User: The target is a Faecalibacterium homolog of stage 0 sporulation protein A, possibly just one domain of it, and the binder is a nanobody.

Target: MYRLIIADDEENIRNGMAHSLPWREWGYEVAALCASGQEVLDQMASCKPDVVLSDIRMPGMDGLELMQRLSRDYPQVKIVILSGYSDFKYLNMSIRSHVAEYLLKPTDIDDFEETFRRLKASMDHERLRRAQITESVLRHFHAWLSALLGGVATPEDTDRFLPMLTEAGIDLDNLQIAAFVLDGHGGDERSD

Starting nanobody: QVKLEESGGGLVQAGRSLRLSCAASEHTFSRYNVGWFRQAPGKERESVAVIYVKGGRTSYADSVKGRFTISRDNAKKTLYLQMNSLKPEDTAVYYCAAARAPSILFDSWGQGTQVTVSS

Predicted complex (target, then binder):
Amino acid sequence: MYRLIIADDEENIRNGMAHSLPWREWGYEVAALCASGQEVLDQMASCKPDVVLSDIRMPGMDGLELMQRLSRDYPQVKIVILSGYSDFKYLNMSIRSHVAEYLLKPTDIDDFEETFRRLKASMDHERLRRAQITESVLRHFHAWLSALLGGVATPEDTDRFLPMLTEAGIDLDNLQIAAFVLDGHGGDERSD
Amino acid sequence: QVKLEESGGGLVQAGRSLRLSCAASEHTFSRYNVGWFRQAPGKERESVAVIYVKGGRTSYADSVKGRFTISRDNAKKTLYLQMNSLKPEDTAVYYCAAARAPSILFDSWGQGTQVTVSS
């Protein structure tokens, strides 16, 4: 289940999108409802959304400013912007934005389904690709750590793997934790 | 991605007319929102006119309303911009752009065609 924030300043529209659309069937859980861009930002740390669906017009921080802030501070979060015909001037921002989708209102259920199913497929593919890269990095680290603990690792091996650990987000201060993970919980007796 | 190719640009005197065309390579052209954008020297690219699939609606920048007309021919996979009563401030590179409906995230662009309006 991917986590979704819905932002729209009109309560009836916000609730309608959240409760009248089969988000769970499409692979999403609505994690928060927000009335402004600032409310979205306030919810980012606690909610940890994968996707933000925002109307472009909201009082205070509108969807355009929200998009810019999210793109800067949360580049992994996918942004879907809703725009009406009267928002023609905001079409220029589609050229520079990091939004995943930019939808024209009124958006019916078929339009939402097509868009969010396509977005889910894209996110699923990226998760699989990242998992394969991480598994490869962890296998190389496990081999290096085992050689180090066995007394056969060279300084050159260490220099080669340090950048890979940093790229994978592994903190050397937690080396004991890393060894536990790589040894399969420390209780696994290696057969033969 | 849709391949787009503009034509019809050139040098024209103020007050005269010019018609731009944009040929698309995509057989499902009718499912795309399409539009014309322009970029003048030293300025940011701006939307000029858009045709939306949903409802067949059009939108125009205020600076061109009443002078420019956008149209499309889905059978020929072609987008047009009729530019009447041209002004020197219309001088720009004009781009054809497309977005797969219902999206209006224009991610397919032509190479652009220069329009120069002399006084």
């Amino acid at each position: 289940m991917y986590r979704l924030i819905i932002a729209d300043d009109e309560e009836n529209i916000r609730n309608g999108m959240a409760h009248s659309l089969p988000w769970r069937e499409w692979g999403y859980e609505v994690a928060a409802l927000c009335a402004s861009g600032q409310e979205v930002l306030d919810q980012m740390a606690s909610c940890k959304p994968d996707v933000v669906l925002s109307d472009i017009r909201m009082p205070g921080m509108d969807g355009l400013e929200l998009m810019q802030r999210l793109s800067r501070d949360y580049p992994q979060v996918k942004i879907v912007i809703l725009s009406g015909y009267s928002d023609f001037k905001y079409l220029n921002m589609s050229i520079r934005s990091h939004v995943a989708e930019y939808l024209l209102k009124p958006t019916d259920i078929d339009d939402f389904e097509e868009t969010f199913r396509r977005l889910k497929a894209s996110m699923d593919h990226e998760r699989l690709r990242r998992a394969q890269i991480t598994e490869s990095v962890l296998r190389h680290f496990h081999a290096w750590l085992s050689a180090l603990l066995g007394g056969v690792a060279t300084p050159e091996d260490t220099d080669r793997f340090l950048p890979m650990l940093t790229e994978a987000g592994i903190d050397l201060d937690n080396l004991q934790i890393a060894a536990f993970v790589l040894d399969g919980h420390g209780g696994d007796e290696r057969s033969d | 991605q849709v391949k787009l190719e503009e034509s019809g640009g050139g040098l024209v005197q103020a007050g005269r007319s010019l018609r731009l065309s944009c040929a698309a390579s995509e057989h499902t052209f009718s499912r795309y929102n399409v539009g014309w954008f322009r970029q003048a020297p030293g300025k940011e690219r701006e939307s000029v006119a858009v045709i939306y699939v949903k409802g067949g609606r059009t939108s125009y920048a205020d600076s061109v309303k009443g002078r420019f007309t956008i149209s499309r021919d889905n059978a020929k996979k072609t987008l047009y911009l009729q530019m009447n009563s041209l002004k020197p401030e219309d001088t720009a590179v004009y781009y054809c752009a497309a977005a797969r409906a219902p999206s209006i995230l224009f991610d397919s662009w032509g190479q652009g065609t220069q329009v120069t309006v002399s006084s």

Where does it sit?

Expert: It covers a target strand running from Glu101 to Leu104, flanked by the hydrophobic Tyr85, Phe88 and Leu91 and the acidic Asp108 and Asp111. CDR2 and CDR3 make most of the contacts. Numbering is sequential along each chain rather than by an antibody scheme. All structures and outcomes here are computed, with no laboratory measurement behind them.

User: What does phenylalanine do in place of the binder's Leu105?

Expert: It underperforms the starting design in silico. This CDR3 leucine rests against target Val99 and Tyr102, whereas phenylalanine yields no reliable pose. The ring may be too bulky.

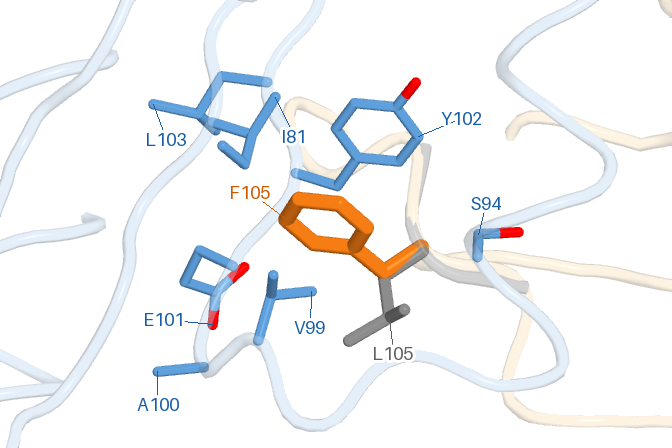
Phenylalanine replacing Leu105, overlaid on the earlier pose near target Val99 and Tyr102, with the old side chain gray, the new orange and target residues blue. The close-ups each come from a single predicted structure, whose polar contacts are dashed; the text goes by what most predictions agree on, which may be fewer bonds.

User: And asparagine in place of Arg57, in CDR2?

Expert: The modelled interaction gets stronger. Arginine only leans on target Tyr85, while the shorter, neutral amide also hydrogen-bonds to it, which plausibly explains the gain. This design becomes the parent, on which further substitutions are made.

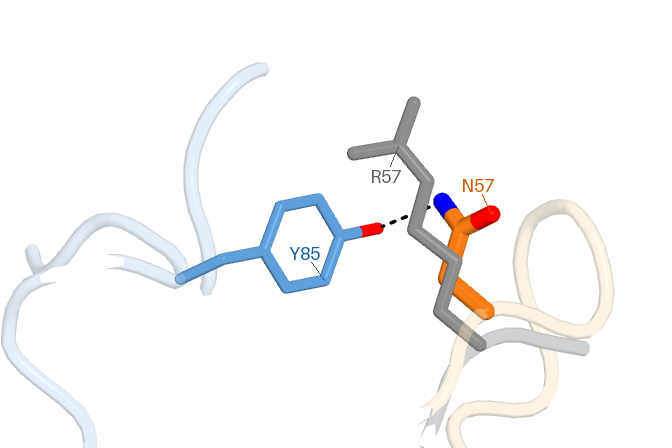
Asparagine replacing Arg57, beside target Tyr85.

User: How about phenylalanine in place of Tyr52, also in CDR2?

Expert: The predicted effect is negative. Both rings lie against target Tyr85 and Leu104, so the contacts do not explain the cost of removing the hydroxyl.

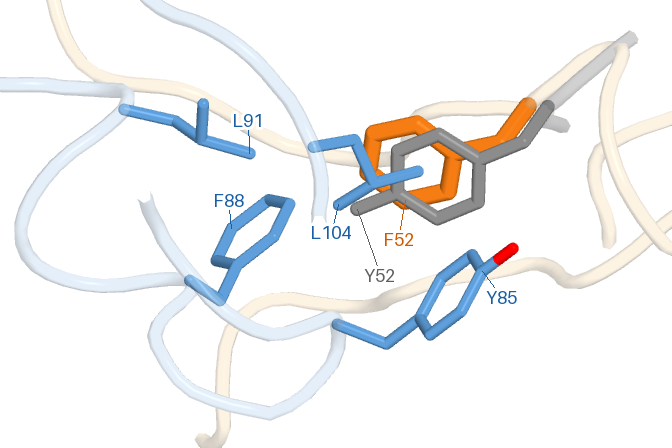
Phenylalanine replacing Tyr52, near target Tyr85 and Leu104.

User: Isoleucine in place of Leu105?

Expert: It underperforms the parent by a wide margin in silico. Leucine nestles among target Ile95, Arg96, Val99 and Tyr102, but its isomer has no dependable placement. Shape appears to matter here as well as hydrophobicity.

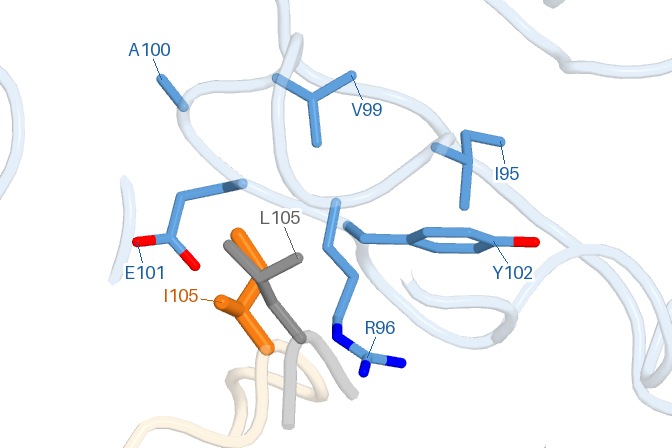
Isoleucine replacing Leu105, among target Ile95, Arg96, Val99 and Tyr102.

User: What about leucine in place of Phe106, in CDR3?

Expert: That is predicted to be damaging. The phenylalanine touches target Leu91, and with leucine the pose becomes uncertain. A smaller side chain may not replace the ring's broad nonpolar face.

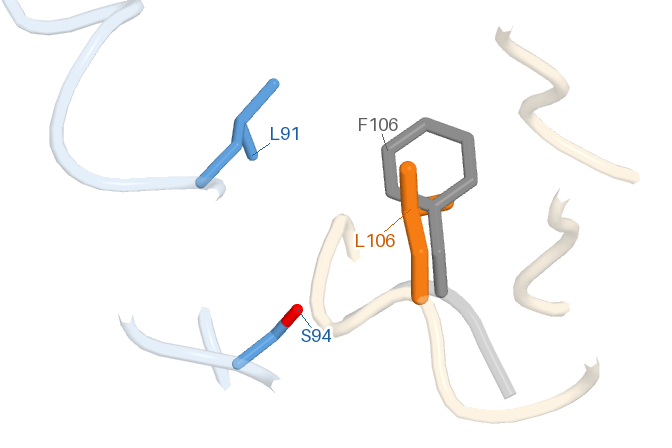
Leucine replacing Phe106, near target Leu91 and Ser94.

User: Suppose aspartate goes in place of Tyr52.

Expert: The modelled interaction gets much weaker. Tyrosine covers target Tyr85 and Leu104, while aspartate leaves no convincing complex. A short, charged group is probably a poor partner for that hydrophobic surface.

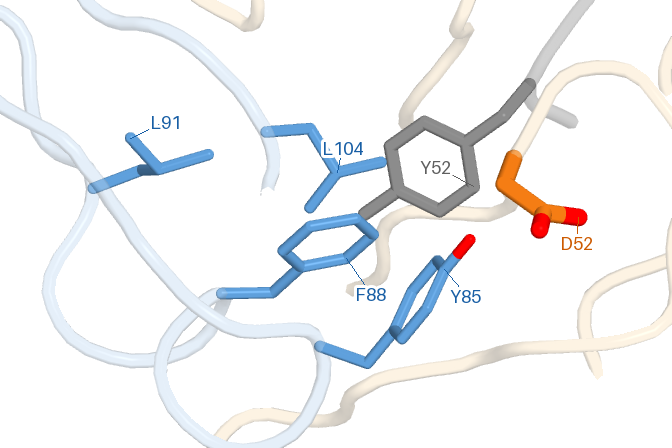
Aspartate replacing Tyr52, near target Tyr85 and Leu104.

User: And phenylalanine in place of Ile104, in CDR3?

Expert: It outperforms the parent in silico and is carried forward. Isoleucine contacts target Leu91, Tyr102, Leu103 and Leu104. Phenylalanine keeps Leu104 and the backbone hydrogen bond with Tyr102, and reaches target Phe88, suggesting favorable aromatic packing.

The pose also shifts. Framework Phe37 meets target Phe88, and framework Ser47 packs against and hydrogen-bonds to target Tyr85. Binder Val50 leaves Phe88, Tyr52 leaves Tyr85, and Asn57 loses its hydrogen bond, so the gain may reflect the whole rearrangement.

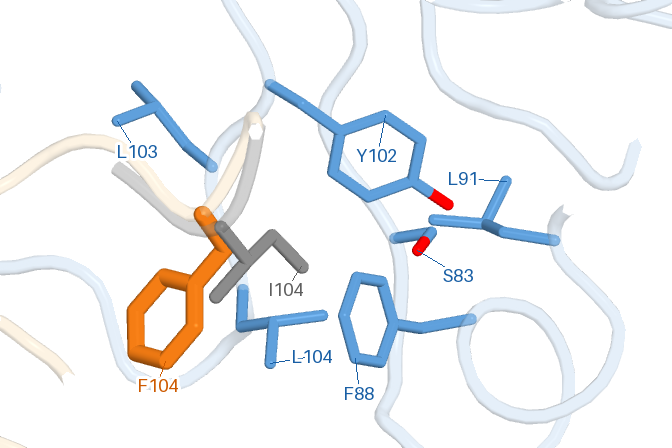
Phenylalanine replacing Ile104, near target Phe88, Tyr102 and Leu104.

User: How does tyrosine fare in place of Phe106?

Expert: The predicted effect is strongly negative. In this parent, Phe106 lies against target Phe88 and its backbone hydrogen-bonds to target Arg96. Tyrosine gives no trustworthy pose, perhaps because its hydroxyl lacks room or a polar partner.

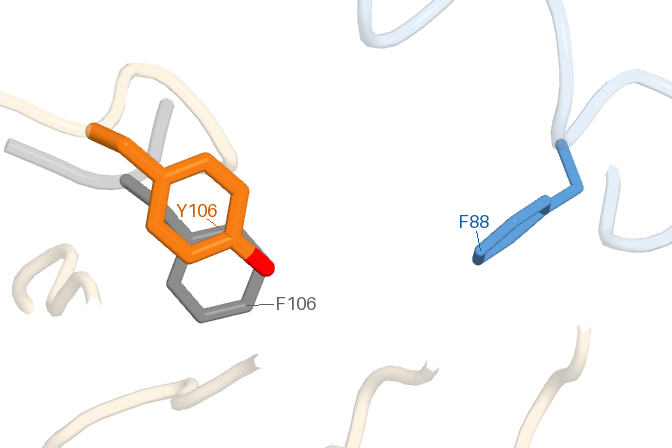
Tyrosine replacing Phe106, beside target Phe88.

User: Threonine in place of Ser59, in CDR2?

Expert: The modelled interaction weakens sharply. Serine sits against target Tyr85, whereas threonine only grazes Tyr85 and Phe88. Binder Ser47 also loses its packing on target Tyr85 and Lys89 and its backbone hydrogen bond with Lys89. The added methyl may hold the surfaces apart.

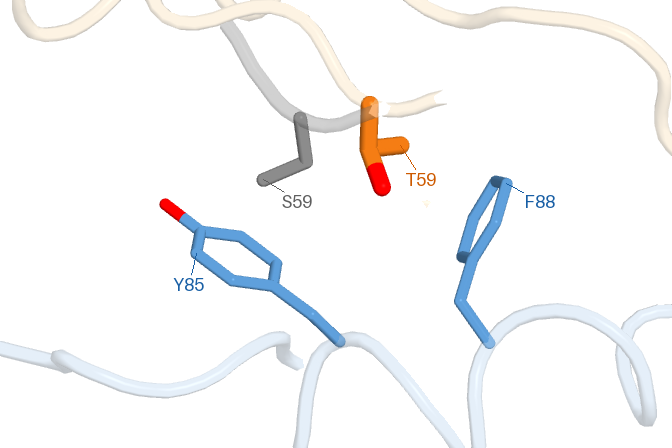
Threonine replacing Ser59, near target Tyr85 and Phe88.

User: What does phenylalanine in place of Tyr52 do in the current parent?

Expert: It is predicted to be severely damaging. Tyr52 now touches target Leu104 and hydrogen-bonds to the backbone of target Lys105. Phenylalanine cannot make that side-chain bond and has no reliable pose. This may explain the larger penalty here, though not the earlier one.

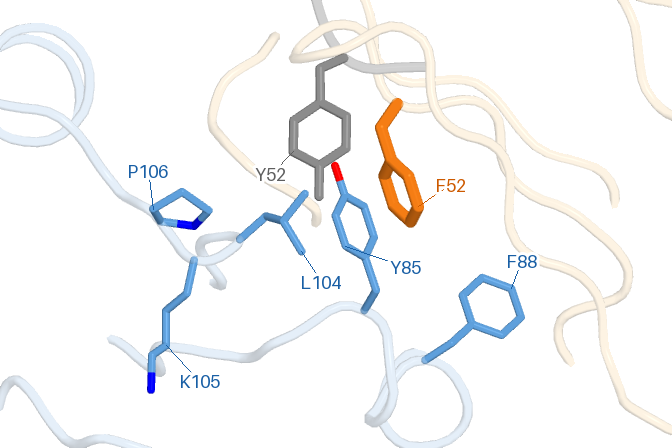
Phenylalanine replacing Tyr52, near target Leu104, Lys105 and Pro106.

User: And glutamate in place of Pro102, in CDR3?

Expert: In silico, it greatly underperforms the parent. Proline fits against target Leu103, Asp111 and Glu114, and glutamate leaves the complex uncertain. Likely causes are repulsion from those acids and the loss of proline's rigidity.

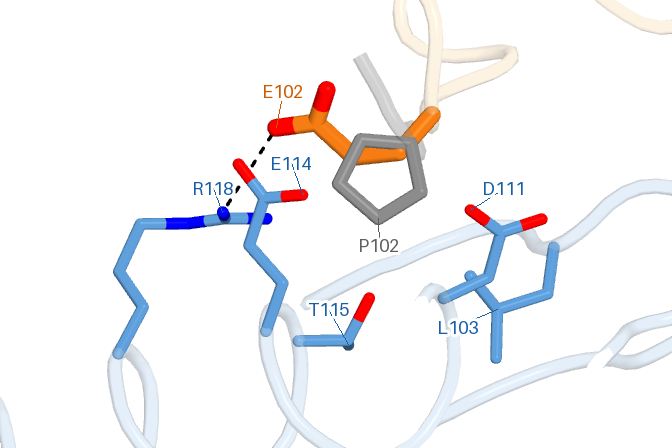
Glutamate replacing Pro102, near target Leu103, Asp111 and Glu114.

User: Threonine in place of Leu105?

Expert: The effect is predicted to be very negative. Leucine's contacts with target Arg96, Val99 and Tyr102 give way to an unreliable pose. Threonine is smaller, more polar and, like isoleucine, branched next to the backbone, so it may fill this spot poorly.

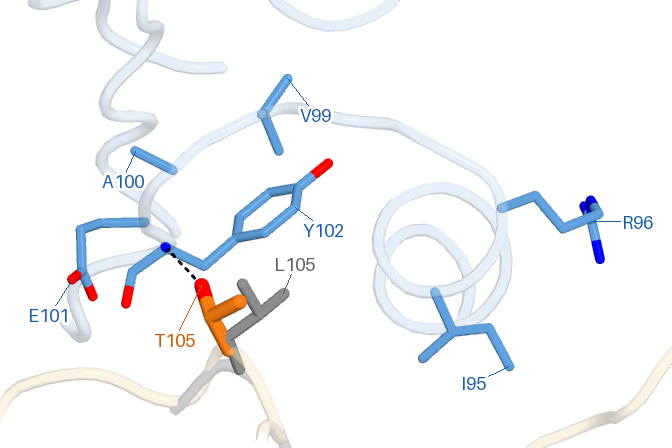
Threonine replacing Leu105, near target Arg96, Val99 and Tyr102.

User: What if arginine goes in place of Ser59, leucine in place of Arg100 and tyrosine in place of Phe104?

Expert: Together they make the modelled interaction far weaker, with no dependable pose. Leucine removes a positive charge near target Arg118, which might help. However, arginine could crowd target Tyr85, and tyrosine adds a hydroxyl to the ring that meets target Phe88 and Leu104. No single substitution can be blamed.

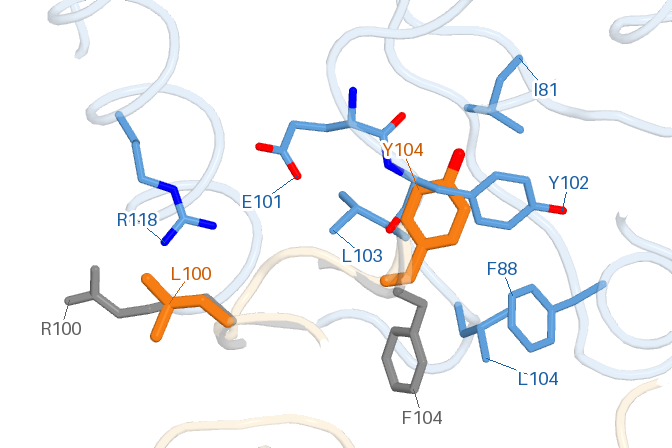
Tyrosine replacing Phe104 and leucine replacing Arg100, overlaid on the earlier pose near target Phe88, Leu104 and Arg118.

User: How about histidine in place of Ala101, aspartate in place of Pro102 and proline in place of Phe104?

Expert: This design falls far short of the parent in silico, and it adopts a different pose. The backbone hydrogen bond from Ala101 to target Arg118 goes, and histidine finds no lasting contact. Asp102 ends up near the like-charged target Glu10. Pro104 touches target Ile13 and Met17, with a backbone hydrogen bond to target Thr107 instead of Tyr102. Proline lacks a backbone NH, which could disrupt the original pairing, but the three effects cannot be separated.

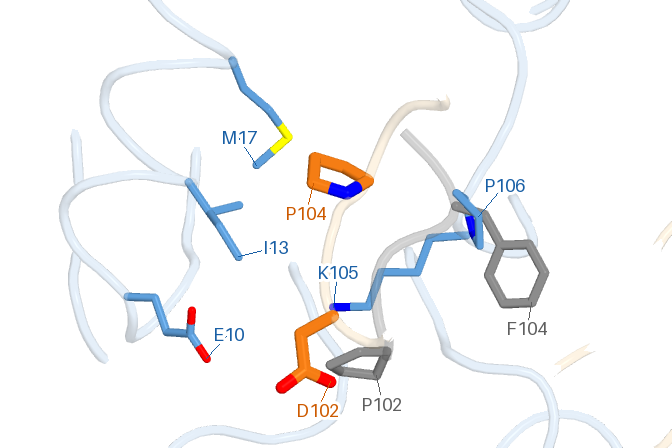
Proline replacing Phe104 and aspartate replacing Pro102, with the old binder overlaid on the new pose near target Glu10, Ile13 and Met17.

User: And alanine in place of Val53, glycine in place of Ser59 and asparagine in place of Ala101?

Expert: The combination is predicted to be advantageous and becomes the parent. Position 53 makes no consistent contact before or after, and Gly59 only brushes target Tyr85. Asn101 trades alanine's backbone bond to target Arg118 for a hydrogen bond to target Asp111, a natural partner for an amide.

Binder Tyr52 gains packing on target Lys105 and Pro106, and Asn57 also reaches Pro106. Binder Ser47 loses its packing on Tyr85 and its backbone bond with Lys89. The credit belongs to the set, since none is tested alone.

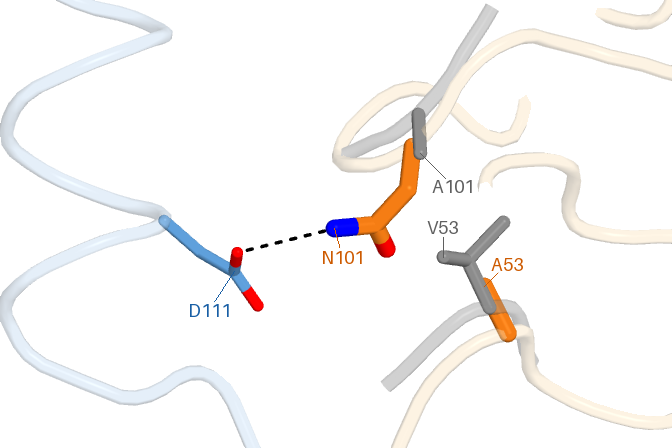
Asparagine replacing Ala101 and alanine replacing Val53, shown with target Asp111.

User: Glutamate in place of Phe106?

Expert: The modelled interaction becomes much weaker. Phenylalanine contacts target Phe88 and bonds through its backbone to target Arg96, while glutamate gives no credible pose. Along with leucine and tyrosine, this suggests a need for a nonpolar ring.

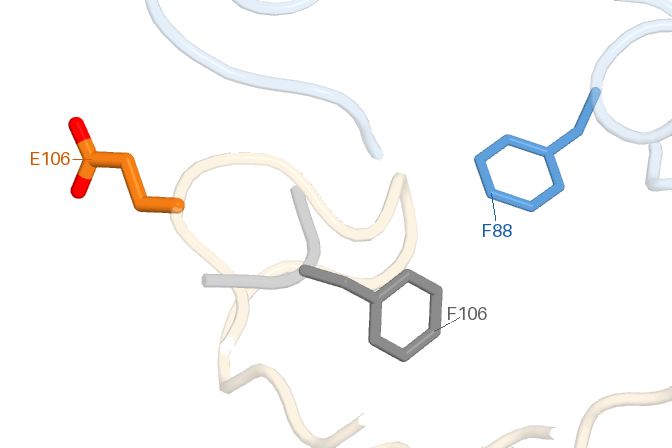
Glutamate replacing Phe106, beside target Phe88.

User: And histidine in place of Phe104?

Expert: It is predicted to be highly damaging. Histidine keeps the backbone bond with target Tyr102 and the contacts with target Leu103 and Leu104. It even adds packing on Tyr102 and a hydrogen bond to Leu104's backbone, but it loses target Phe88.

The pose shifts, bringing binder Phe37 to target Ile95 and binder Ser47 to target Phe88 and Asn92. Binder Ser47 loses its hydrogen bond to Tyr85, Val50 its packing there, and Tyr52 its bond to Lys105. The smaller, polar ring may anchor this hydrophobic patch less well.

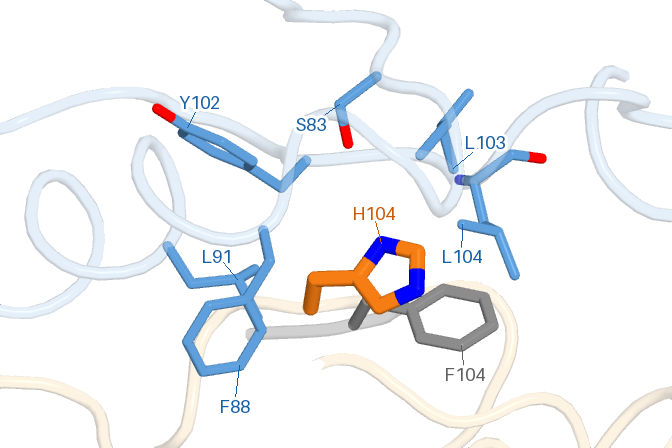
Histidine replacing Phe104, near target Phe88, Tyr102, Leu103 and Leu104.

User: Which design is best overall?

Expert: The one carrying Ala53, Asn57, Gly59, Asn101 and Phe104. It far outperforms the start in silico, with a confidently modelled interface.

Final nanobody: QVKLEESGGGLVQAGRSLRLSCAASEHTFSRYNVGWFRQAPGKERESVAVIYAKGGNTGYADSVKGRFTISRDNAKKTLYLQMNSLKPEDTAVYYCAAARNPSFLFDSWGQGTQVTVSS

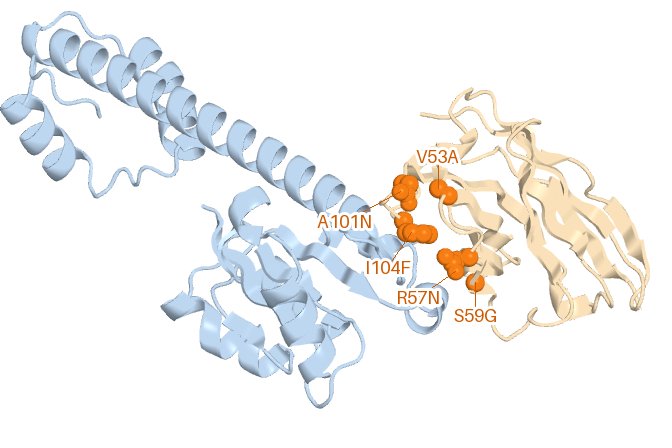
The final complex, with the target pale blue, the binder pale orange and side chains that differ from the start as orange spheres.

User: So what does this target want from a binder?

Expert: The predictions favor a closely fitted hydrophobic CDR3. Binder Phe104 and Phe106 meet target Phe88, with Phe104 also bonding to the backbone of target Tyr102. Binder Leu105 lies by target Val99 and Tyr102, and Pro102 by target Leu103. In CDR2, they favor tyrosine at 52 for the target's Leu104 to Pro106 stretch, asparagine over arginine at 57, and a very small residue at 59.

Polar groups complete the modelled rim. Binder Lys54 pairs with target Asp108 and Asp111, Arg31 with target Glu114, and Asp62 with target Lys89, though none is varied here. Binder Asn101 hydrogen-bonds to target Asp111.

The predictions argue against acids at binder positions 52, 102 and 106, polar rings at 104 and 106, and extra bulk at 59. Even conservative replacements of Tyr52, Leu105 and Phe106 are expected to weaken binding.